# Substitutions in an antibody Fv against ribosomal protein uS17

The target was small ribosomal subunit protein uS17 from Syntrophobacter fumaroxidans: MEEQKSGRKTRVGRVLSNKMDKTVVVVVERLIHHPQYHKFIRRQNKFKAHDAQNACRVGDRVIIEESRPISKDKRWVVVQVLDKAVI

The starting Fv, with heavy (HC) and light (LC) chains each numbered sequentially: VH: EVQLVQSGAEVKKPGSSVKVSCKASGYTAKYNAMHWVRQAPGQGLEWIGEIITVFGETNYNQKFKDRATLTVDKSTSTAYMELSSLRSEDTAVYYCARFEFPLSTGTVRIIWGQGTLVTVSS VL: DIQMTQSPSSVSASVGDRVTITCKASQGSSITNAWYQQKPGKSPKLLIYAGNNLASGVPSRFSDSGSGTDFTLTISSLQPEDFATYFCQQHDFFTWTFGGGTKVEIK

This is the structural model for those sequences.
Amino acid sequence: MEEQKSGRKTRVGRVLSNKMDKTVVVVVERLIHHPQYHKFIRRQNKFKAHDAQNACRVGDRVIIEESRPISKDKRWVVVQVLDKAVI
Amino acid sequence: EVQLVQSGAEVKKPGSSVKVSCKASGYTAKYNAMHWVRQAPGQGLEWIGEIITVFGETNYNQKFKDRATLTVDKSTSTAYMELSSLRSEDTAVYYCARFEFPLSTGTVRIIWGQGTLVTVSS
Amino acid sequence: DIQMTQSPSSVSASVGDRVTITCKASQGSSITNAWYQQKPGKSPKLLIYAGNNLASGVPSRFSDSGSGTDFTLTISSLQPEDFATYFCQQHDFFTWTFGGGTKVEIK
């Protein structure tokens, strides 16, 4: 049983890019069960997330939380860093 | 300051289970990863697994996947590690550890519990 | 699975000596590394994280060098309080892997 998160959209991912001011690109990888083939398929989604303090670096493991749009393509906020990367 | 306080030492017989608690006191961030690590006498450190406390999502070292269970009680800010089917080689000090990186300060810290000695003997 | 080989397993040294501890991972590239100090009866203490960043309060005689799969902890001038066991650690996505440890004994 996959744990159900109540009401709030959150994702665990890794920072792919931090080149923009107060914005990171976070990649989230999921294994999706394909009901017709009984196989798992990997899917990657990229999210722009707000990093108000520019605290994240490429490779960090982070939690992002869905929010009201902060900018045109930015609807997520970094709410926690779970691990820091070397690079 | 966050402190991690673990339950006391335990003596167990082979084949039984042990459940070690780790209570966070002080300010606790909503999202964190609690890690569990053990150290047999005179040996190195061995990672057991992690739990992301708000979600209860777990990742286990494959070696322990069939015997270890990590849980949290959010109401008491307490994480638990249960290890079943104990053997003499499970005698070790068991630690909880938590990574902290406040976004506002950017300061890396890893906070360790004081350790819990589990002795498995007949 | 990442395997970590740490050497030497122990070293005897005098105060003021340069001590070098090596750690080799079976896989490299995007691995996060750290170094810990542990004194008898105590929990591990973070020394170095994310490559070459000293943790708060760690003296500058501790340093890390290397890249990819090979990492070296150096204590440039050993002090009496450095008598301890040292562990390397690598992070691989959701896993922590530790080296076997190096006991530093001061004569």

All structures were predicted, and every effect on binding was computed from those models rather than measured.

Step 1. LC Trp96Phe shrank a CDR-L3 ring that only grazed target Asp83. The substitution was expected to hurt, and the Fv could no longer be placed reliably. So faint a contact did not explain this, although the tryptophan may have supported the neighboring loops.

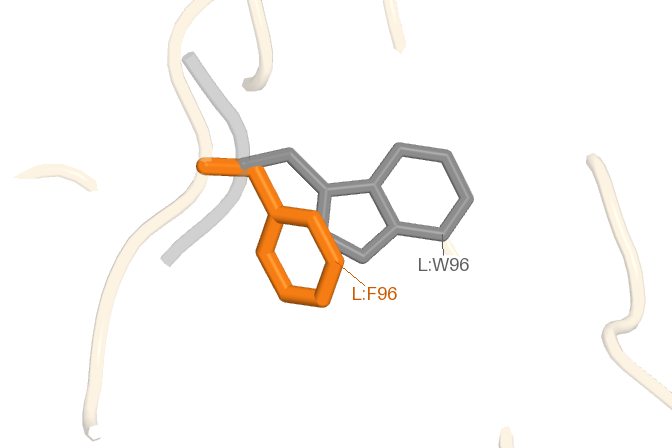
LC Trp96Phe, old side chain gray and new orange, with no target residue (blue in other close-ups) near enough to draw. Throughout, dashed lines are the polar contacts of just the one model drawn; the text goes by what most predictions agree on, which may be fewer bonds.

Step 2. HC Tyr31Asn came with LC Asn33Val. The CDR-H1 tyrosine had lain against target Ile63, Val79 and Gln80 and hydrogen-bonded to Glu65, while the CDR-L1 asparagine brushed target Val86. The calculation disfavored the pair and gave no trustworthy binding pose. Asparagine was plausibly too short to cover the tyrosine's patch.

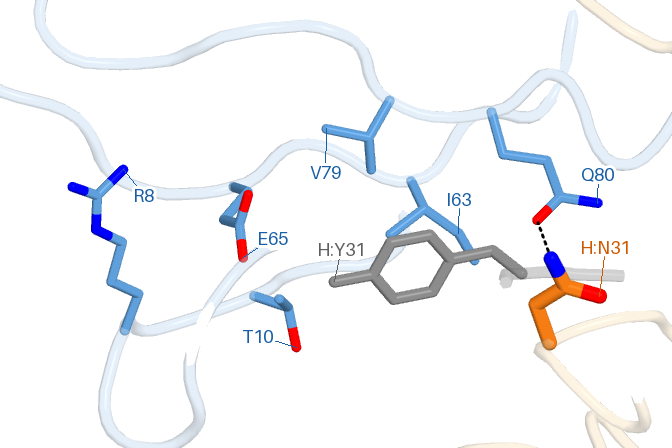
HC Tyr31Asn near target Ile63, Glu65, Val79 and Gln80.

Step 3. HC Tyr31Arg replaced the same ring, again alongside LC Asn33Val. This time the prediction hardly moved, and the parent sequence stayed. Arginine packed against target Ile63 and Val79 and formed a salt bridge with Glu65. With the LC substitution common to both steps, the comparison suggested that HC position 31 needed length for packing and a polar tip for the carboxylate.

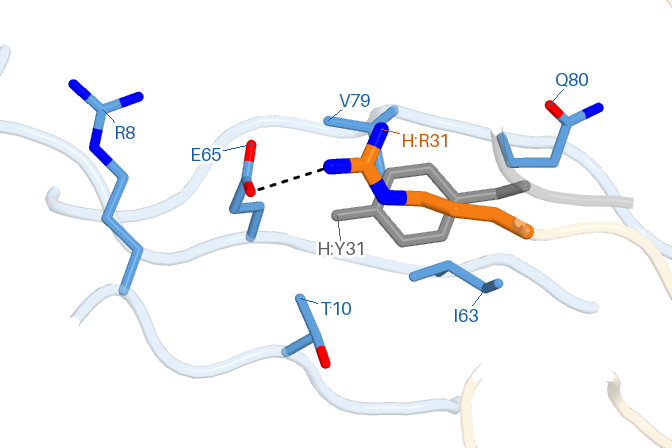
HC Tyr31Arg near target Ile63, Glu65, Val79 and Gln80.

Step 4. HC Val108Tyr enlarged a CDR-H3 residue that just reached target Lys84. It was expected neither to help nor to hurt, and was dropped. The ring settled against the lysine, but packing on target Gln80, Val81 and Val86 loosened elsewhere, perhaps cancelling the gain.

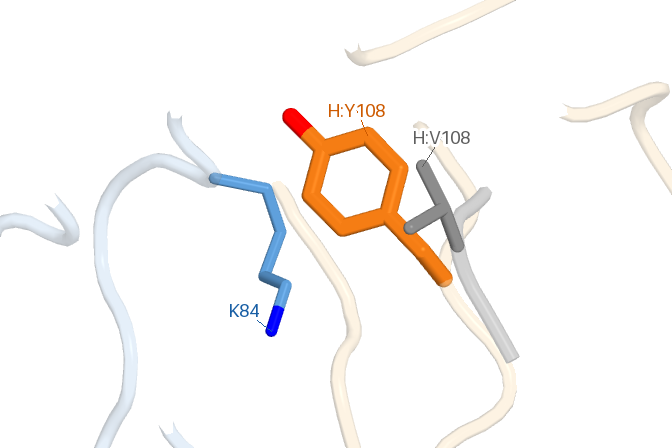
HC Val108Tyr beside target Lys84.

Step 5. HC Ala29Phe and HC Phe101Tyr were made together. The CDR-H1 alanine had skimmed target Gln80, and the CDR-H3 phenylalanine had sat among target Ala55, Val81 and Lys84. Slightly favored by the calculation, the pair entered the parent sequence. HC Tyr101 kept the ring's packing and added hydrogen bonds to target Lys84 and the Ala55 backbone, whereas HC Phe29 made no lasting contact. The new hydroxyl seemed the likelier contributor, though it was not tested alone.

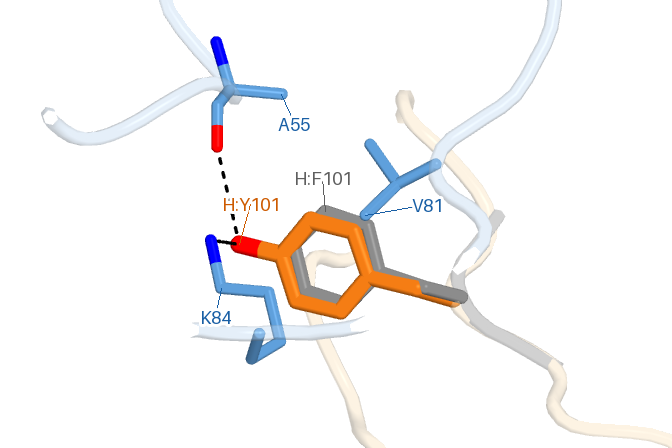
HC Phe101Tyr among target Ala55, Val81 and Lys84.

Step 6. LC Phe93Gly removed a CDR-L3 ring that rested on target Gly13, Arg14 and Arg61, at a residue whose backbone also bonded to Arg61. The calculation was indifferent, so phenylalanine remained. Glycine hydrogen-bonded through its backbone to both arginines, suggesting that the main chain could do much of the work here.

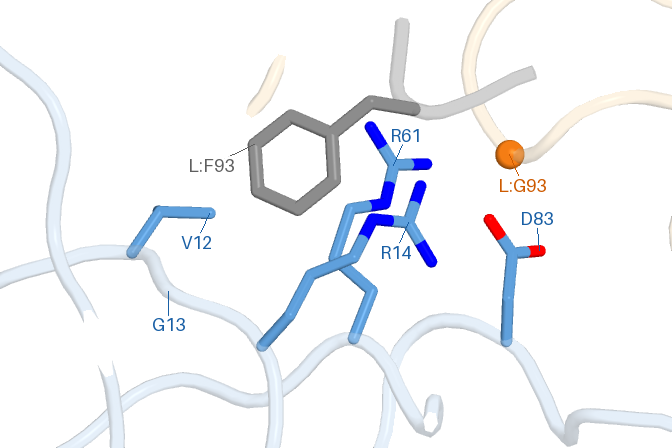
LC Phe93Gly near target Gly13, Arg14 and Arg61.

Step 7. HC His35Gln altered a CDR-H1 residue at the fringe of target Arg61. No appreciable effect was predicted, and it was not kept. Glutamine stayed equally peripheral, which probably explained why the exchange mattered so little.

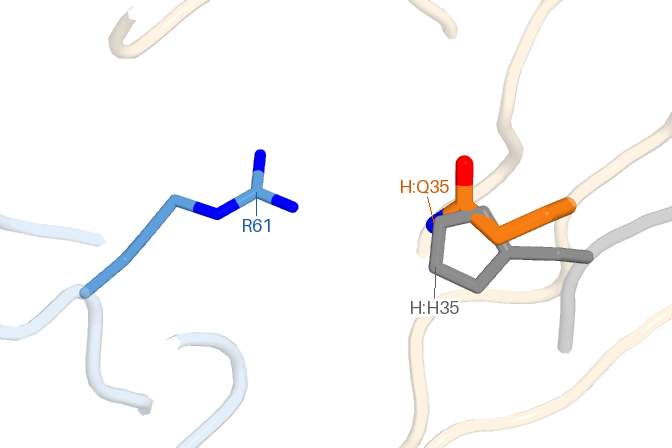
HC His35Gln beside target Arg61.

Step 8. LC Thr32Tyr was paired with LC His91Ser. The CDR-L1 threonine had lightly touched target Lys84, Ala85 and Val86, and the CDR-L3 histidine had leaned on target Asp83. The pair was expected to hurt, with some doubt, and was set aside. Tyrosine packed along target Asp83 to Ala85, but serine scarcely reached Asp83, and HC Lys30 lost its salt bridge to target Glu65. Those losses may have outweighed the new packing, but neither substitution could be singled out.

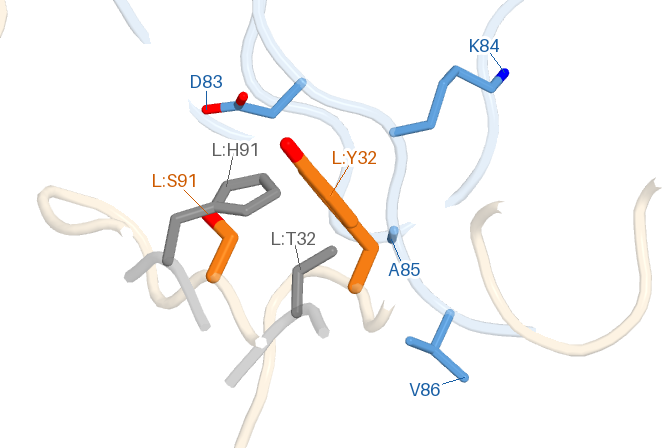
LC Thr32Tyr and LC His91Ser along target Asp83 to Val86.

Step 9. HC Val54Gln put a longer, polar side chain into CDR-H2, where valine had made glancing contact with target Thr10 and Ile63. It was disfavored and discarded. Glutamine only brushed target Gln4 and Thr10, and the salt bridge from HC Lys30 to target Glu65 disappeared. A compact nonpolar group probably suited the edge of Ile63 better.

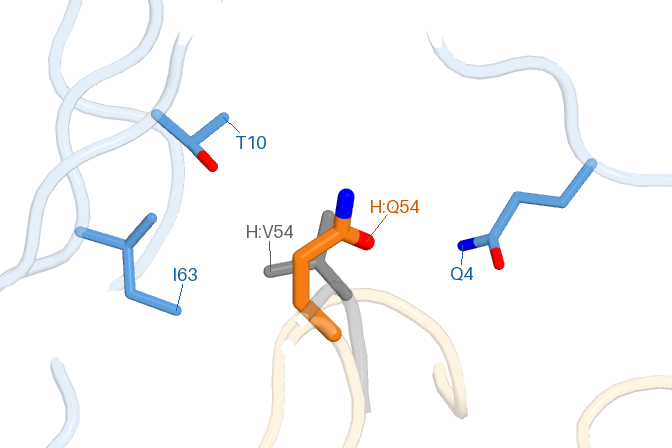
HC Val54Gln near target Gln4, Thr10 and Ile63.

Step 10. LC Asn33Tyr and LC Gly51Trp placed rings at CDR-L1 and CDR-L2 positions that had hardly reached target Val86. The computed result matched the parent sequence, which was retained. Both rings packed against Val86, and the tryptophan hydrogen-bonded to the target Ala85 backbone. Lost HC contacts with target Glu65 and Arg11 may have offset these additions.

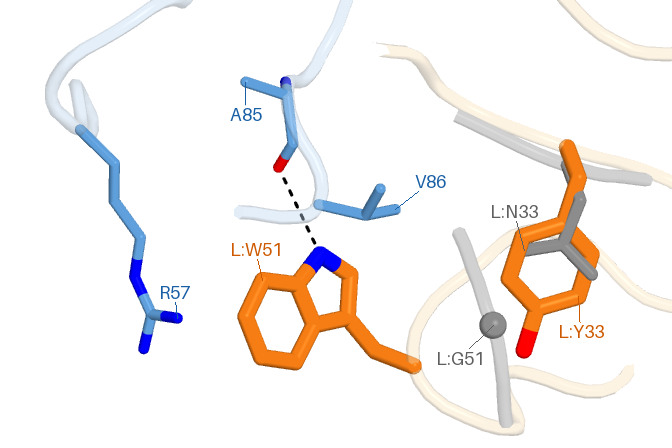
LC Gly51Trp and LC Asn33Tyr near target Arg57, Ala85 and Val86.

Step 11. HC Gly106Lys was combined with LC Thr32Tyr. The CDR-H3 glycine had no consistent partner, and the threonine only skirted target Lys84 to Val86. This combination was expected to help and became the parent sequence. Lysine lay against target Gln53 and Ala55 and hydrogen-bonded to the Gln53 backbone, while tyrosine covered target Lys84 and Val86. Both larger side chains apparently reached underused surface, although their separate shares remained unknown.

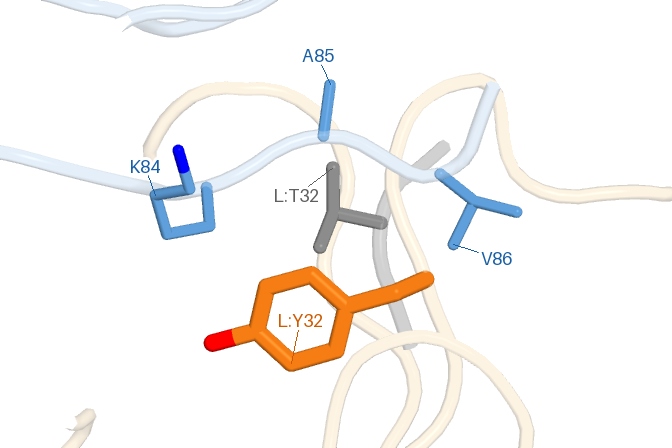
LC Thr32Tyr beside target Lys84, Ala85 and Val86.

Step 12. HC Phe55Arg replaced a CDR-H2 ring lying across target Thr10, Arg11 and Val12. The calculation slightly favored it, and it was carried forward. Arginine hydrogen-bonded to the Thr10 backbone, and HC Tyr31 gained packing against target Glu65. The benefit may have been modest because ring packing was surrendered and the new positive charge sat near target Arg11.

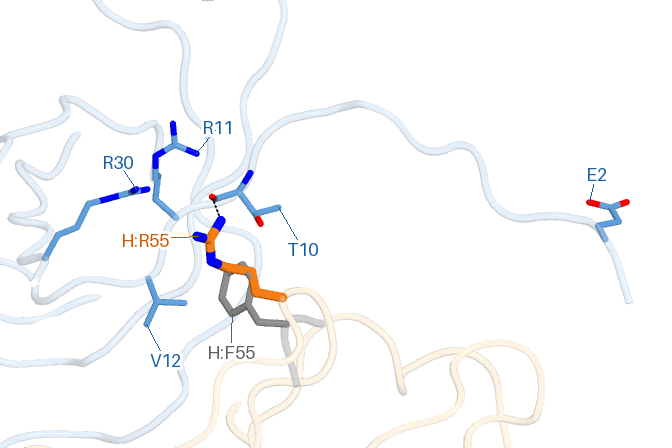
HC Phe55Arg near target Thr10, Arg11 and Val12.

Step 13. HC Arg55Leu and HC Lys106Ser exchanged the side chains that bonded to the backbone of target Thr10 and Gln53, respectively. Together they were expected to hurt, and neither was kept. Leucine packed against Thr10 and made a main-chain hydrogen bond to target Met1, but serine held no stable contact. HC Phe99 also lost its packing on target Val81 and Leu82. Giving up the lysine's reach was a plausible cause, though not an isolated one.

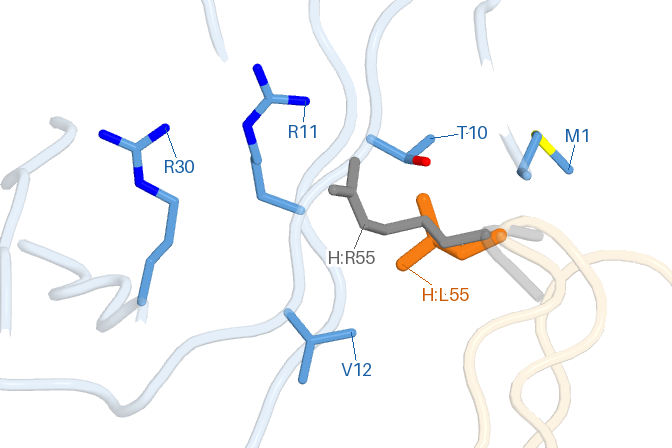
HC Arg55Leu near target Met1, Thr10, Arg11 and Val12.

Step 14. LC Ile31Tyr, in CDR-L1, accompanied LC His91Ser; the old residues had rested on target Ala85 and Asp83, respectively. The prediction was essentially level, leaving the parent sequence in place. Tyrosine kept the Ala85 contact and hydrogen-bonded to target Arg14 and the Gly59 backbone, while serine bonded to Asp83. However, HC Tyr101 lost its hold on target Ala55 and its hydrogen bond to Lys84, so LC gains seemed to come at the expense of the HC.

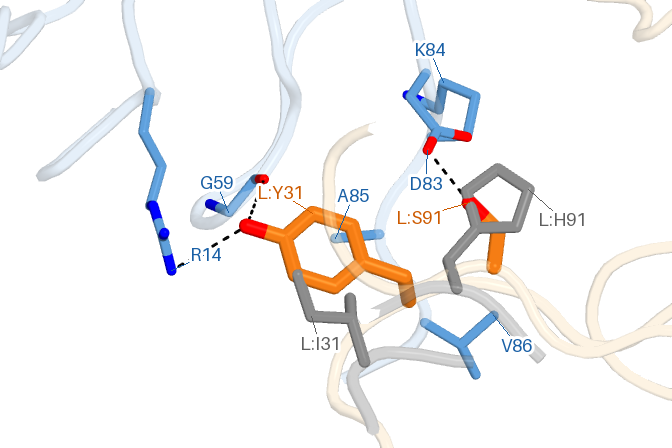
LC Ile31Tyr and LC His91Ser near target Arg14, Gly59, Asp83 and Ala85.

Step 15. HC Arg55Leu was tried with LC Ile31Tyr, changing the residues that met the target Thr10 backbone and Ala85. Neither favored nor disfavored, the pair was left behind. Leucine packed against target Thr10 and Val12, and tyrosine against target Gly59, Lys84 and Ala85, bonding to the Gly59 backbone. HC Tyr101 lost the same contacts as before. That leucine was tolerated here pointed toward HC Lys106Ser as the liability in step 13.

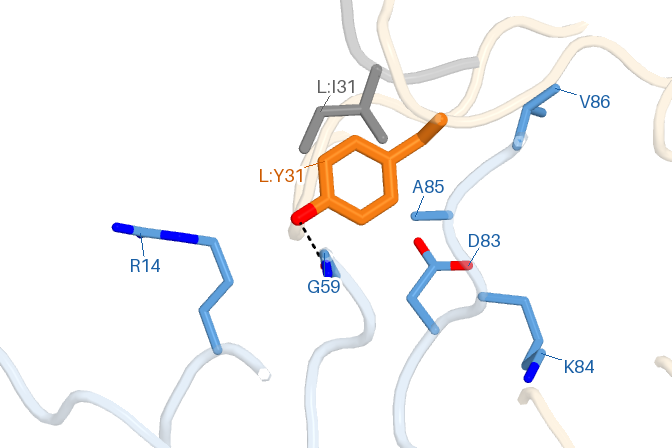
LC Ile31Tyr near target Gly59, Lys84 and Ala85.

Step 16. HC Ser104Pro, at a CDR-H3 position grazing target Gln53, joined LC Ile31Tyr, at the position resting on target Ala85. The calculation disfavored this combination, and it was dropped. Proline remained marginal to Gln53, while tyrosine bonded to the target Gly59 backbone and lined Asp83 to Ala85. Both HC Tyr101 and HC Leu103 came away from target Ala55. Since the tyrosine had been tolerated in other pairings, proline may have constrained CDR-H3 unhelpfully.

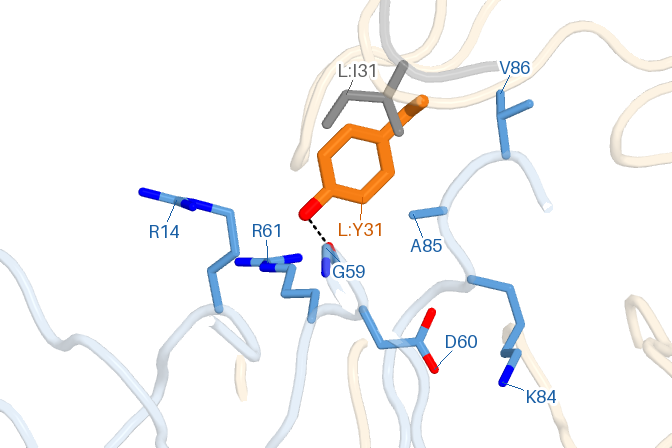
LC Ile31Tyr near target Arg14, Gly59, Lys84 and Ala85.

Step 17. HC Arg55Ile and LC Phe93Gly removed the side chains that bonded to the target Thr10 backbone and lay against target Arg14. Little change in binding was expected, and the parent sequence stood. Isoleucine packed against target Val12, and glycine preserved the main-chain hydrogen bond to Arg14. Nonpolar packing perhaps compensated for the arginine's bond, and the ring again looked dispensable.

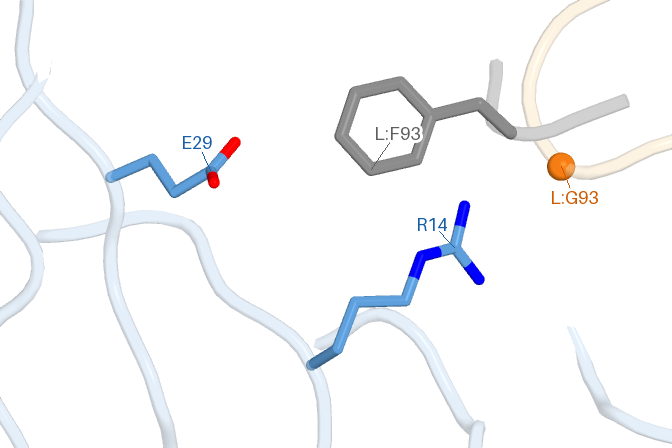
LC Phe93Gly near target Arg14 and Glu29.

The best design emerged from step 12, carrying HC Ala29Phe, HC Phe55Arg, HC Phe101Tyr, HC Gly106Lys and LC Thr32Tyr. The calculation favored it over the start by a wide margin, with moderate confidence in the modelled interface.

Its sequence was: VH: EVQLVQSGAEVKKPGSSVKVSCKASGYTFKYNAMHWVRQAPGQGLEWIGEIITVRGETNYNQKFKDRATLTVDKSTSTAYMELSSLRSEDTAVYYCARFEYPLSTKTVRIIWGQGTLVTVSS VL: DIQMTQSPSSVSASVGDRVTITCKASQGSSIYNAWYQQKPGKSPKLLIYAGNNLASGVPSRFSDSGSGTDFTLTISSLQPEDFATYFCQQHDFFTWTFGGGTKVEIK

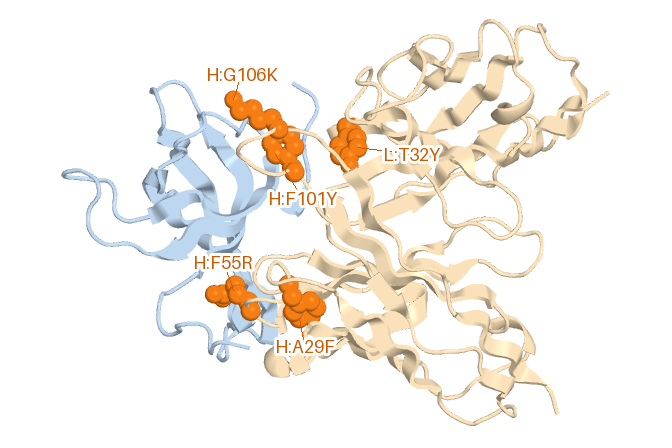
The final complex, with target pale blue, Fv pale orange and side chains differing from the start as orange spheres.

Overall, the predictions favored nonpolar cover for the target's strands, edged with polar contacts. HC position 31 called for a long side chain with a polar tip, tyrosine or arginine, over target Ile63, Val79 and Glu65. HC Ile52 against target Val12 and Leu82, HC Phe99 along target Val81 to Lys84, and the salt bridge from HC Glu50 to target Arg61 also carried the interface, though none was varied.

Around this core, the favored designs reached the target backbone with HC Tyr101 at Ala55, HC Lys106 at Gln53 and HC Arg55 at Thr10, and laid LC Tyr32 over target Lys84 and Val86. HC position 55 also accepted aliphatic residues in some pairings, and LC position 93 needed no ring.

The calculation argued against LC Trp96Phe and HC Val54Gln and, on evidence from paired substitutions, against short side chains at HC positions 31 and 106 or proline at HC position 104. Extra aromatic rings brought no predicted benefit when their new contacts came with losses elsewhere.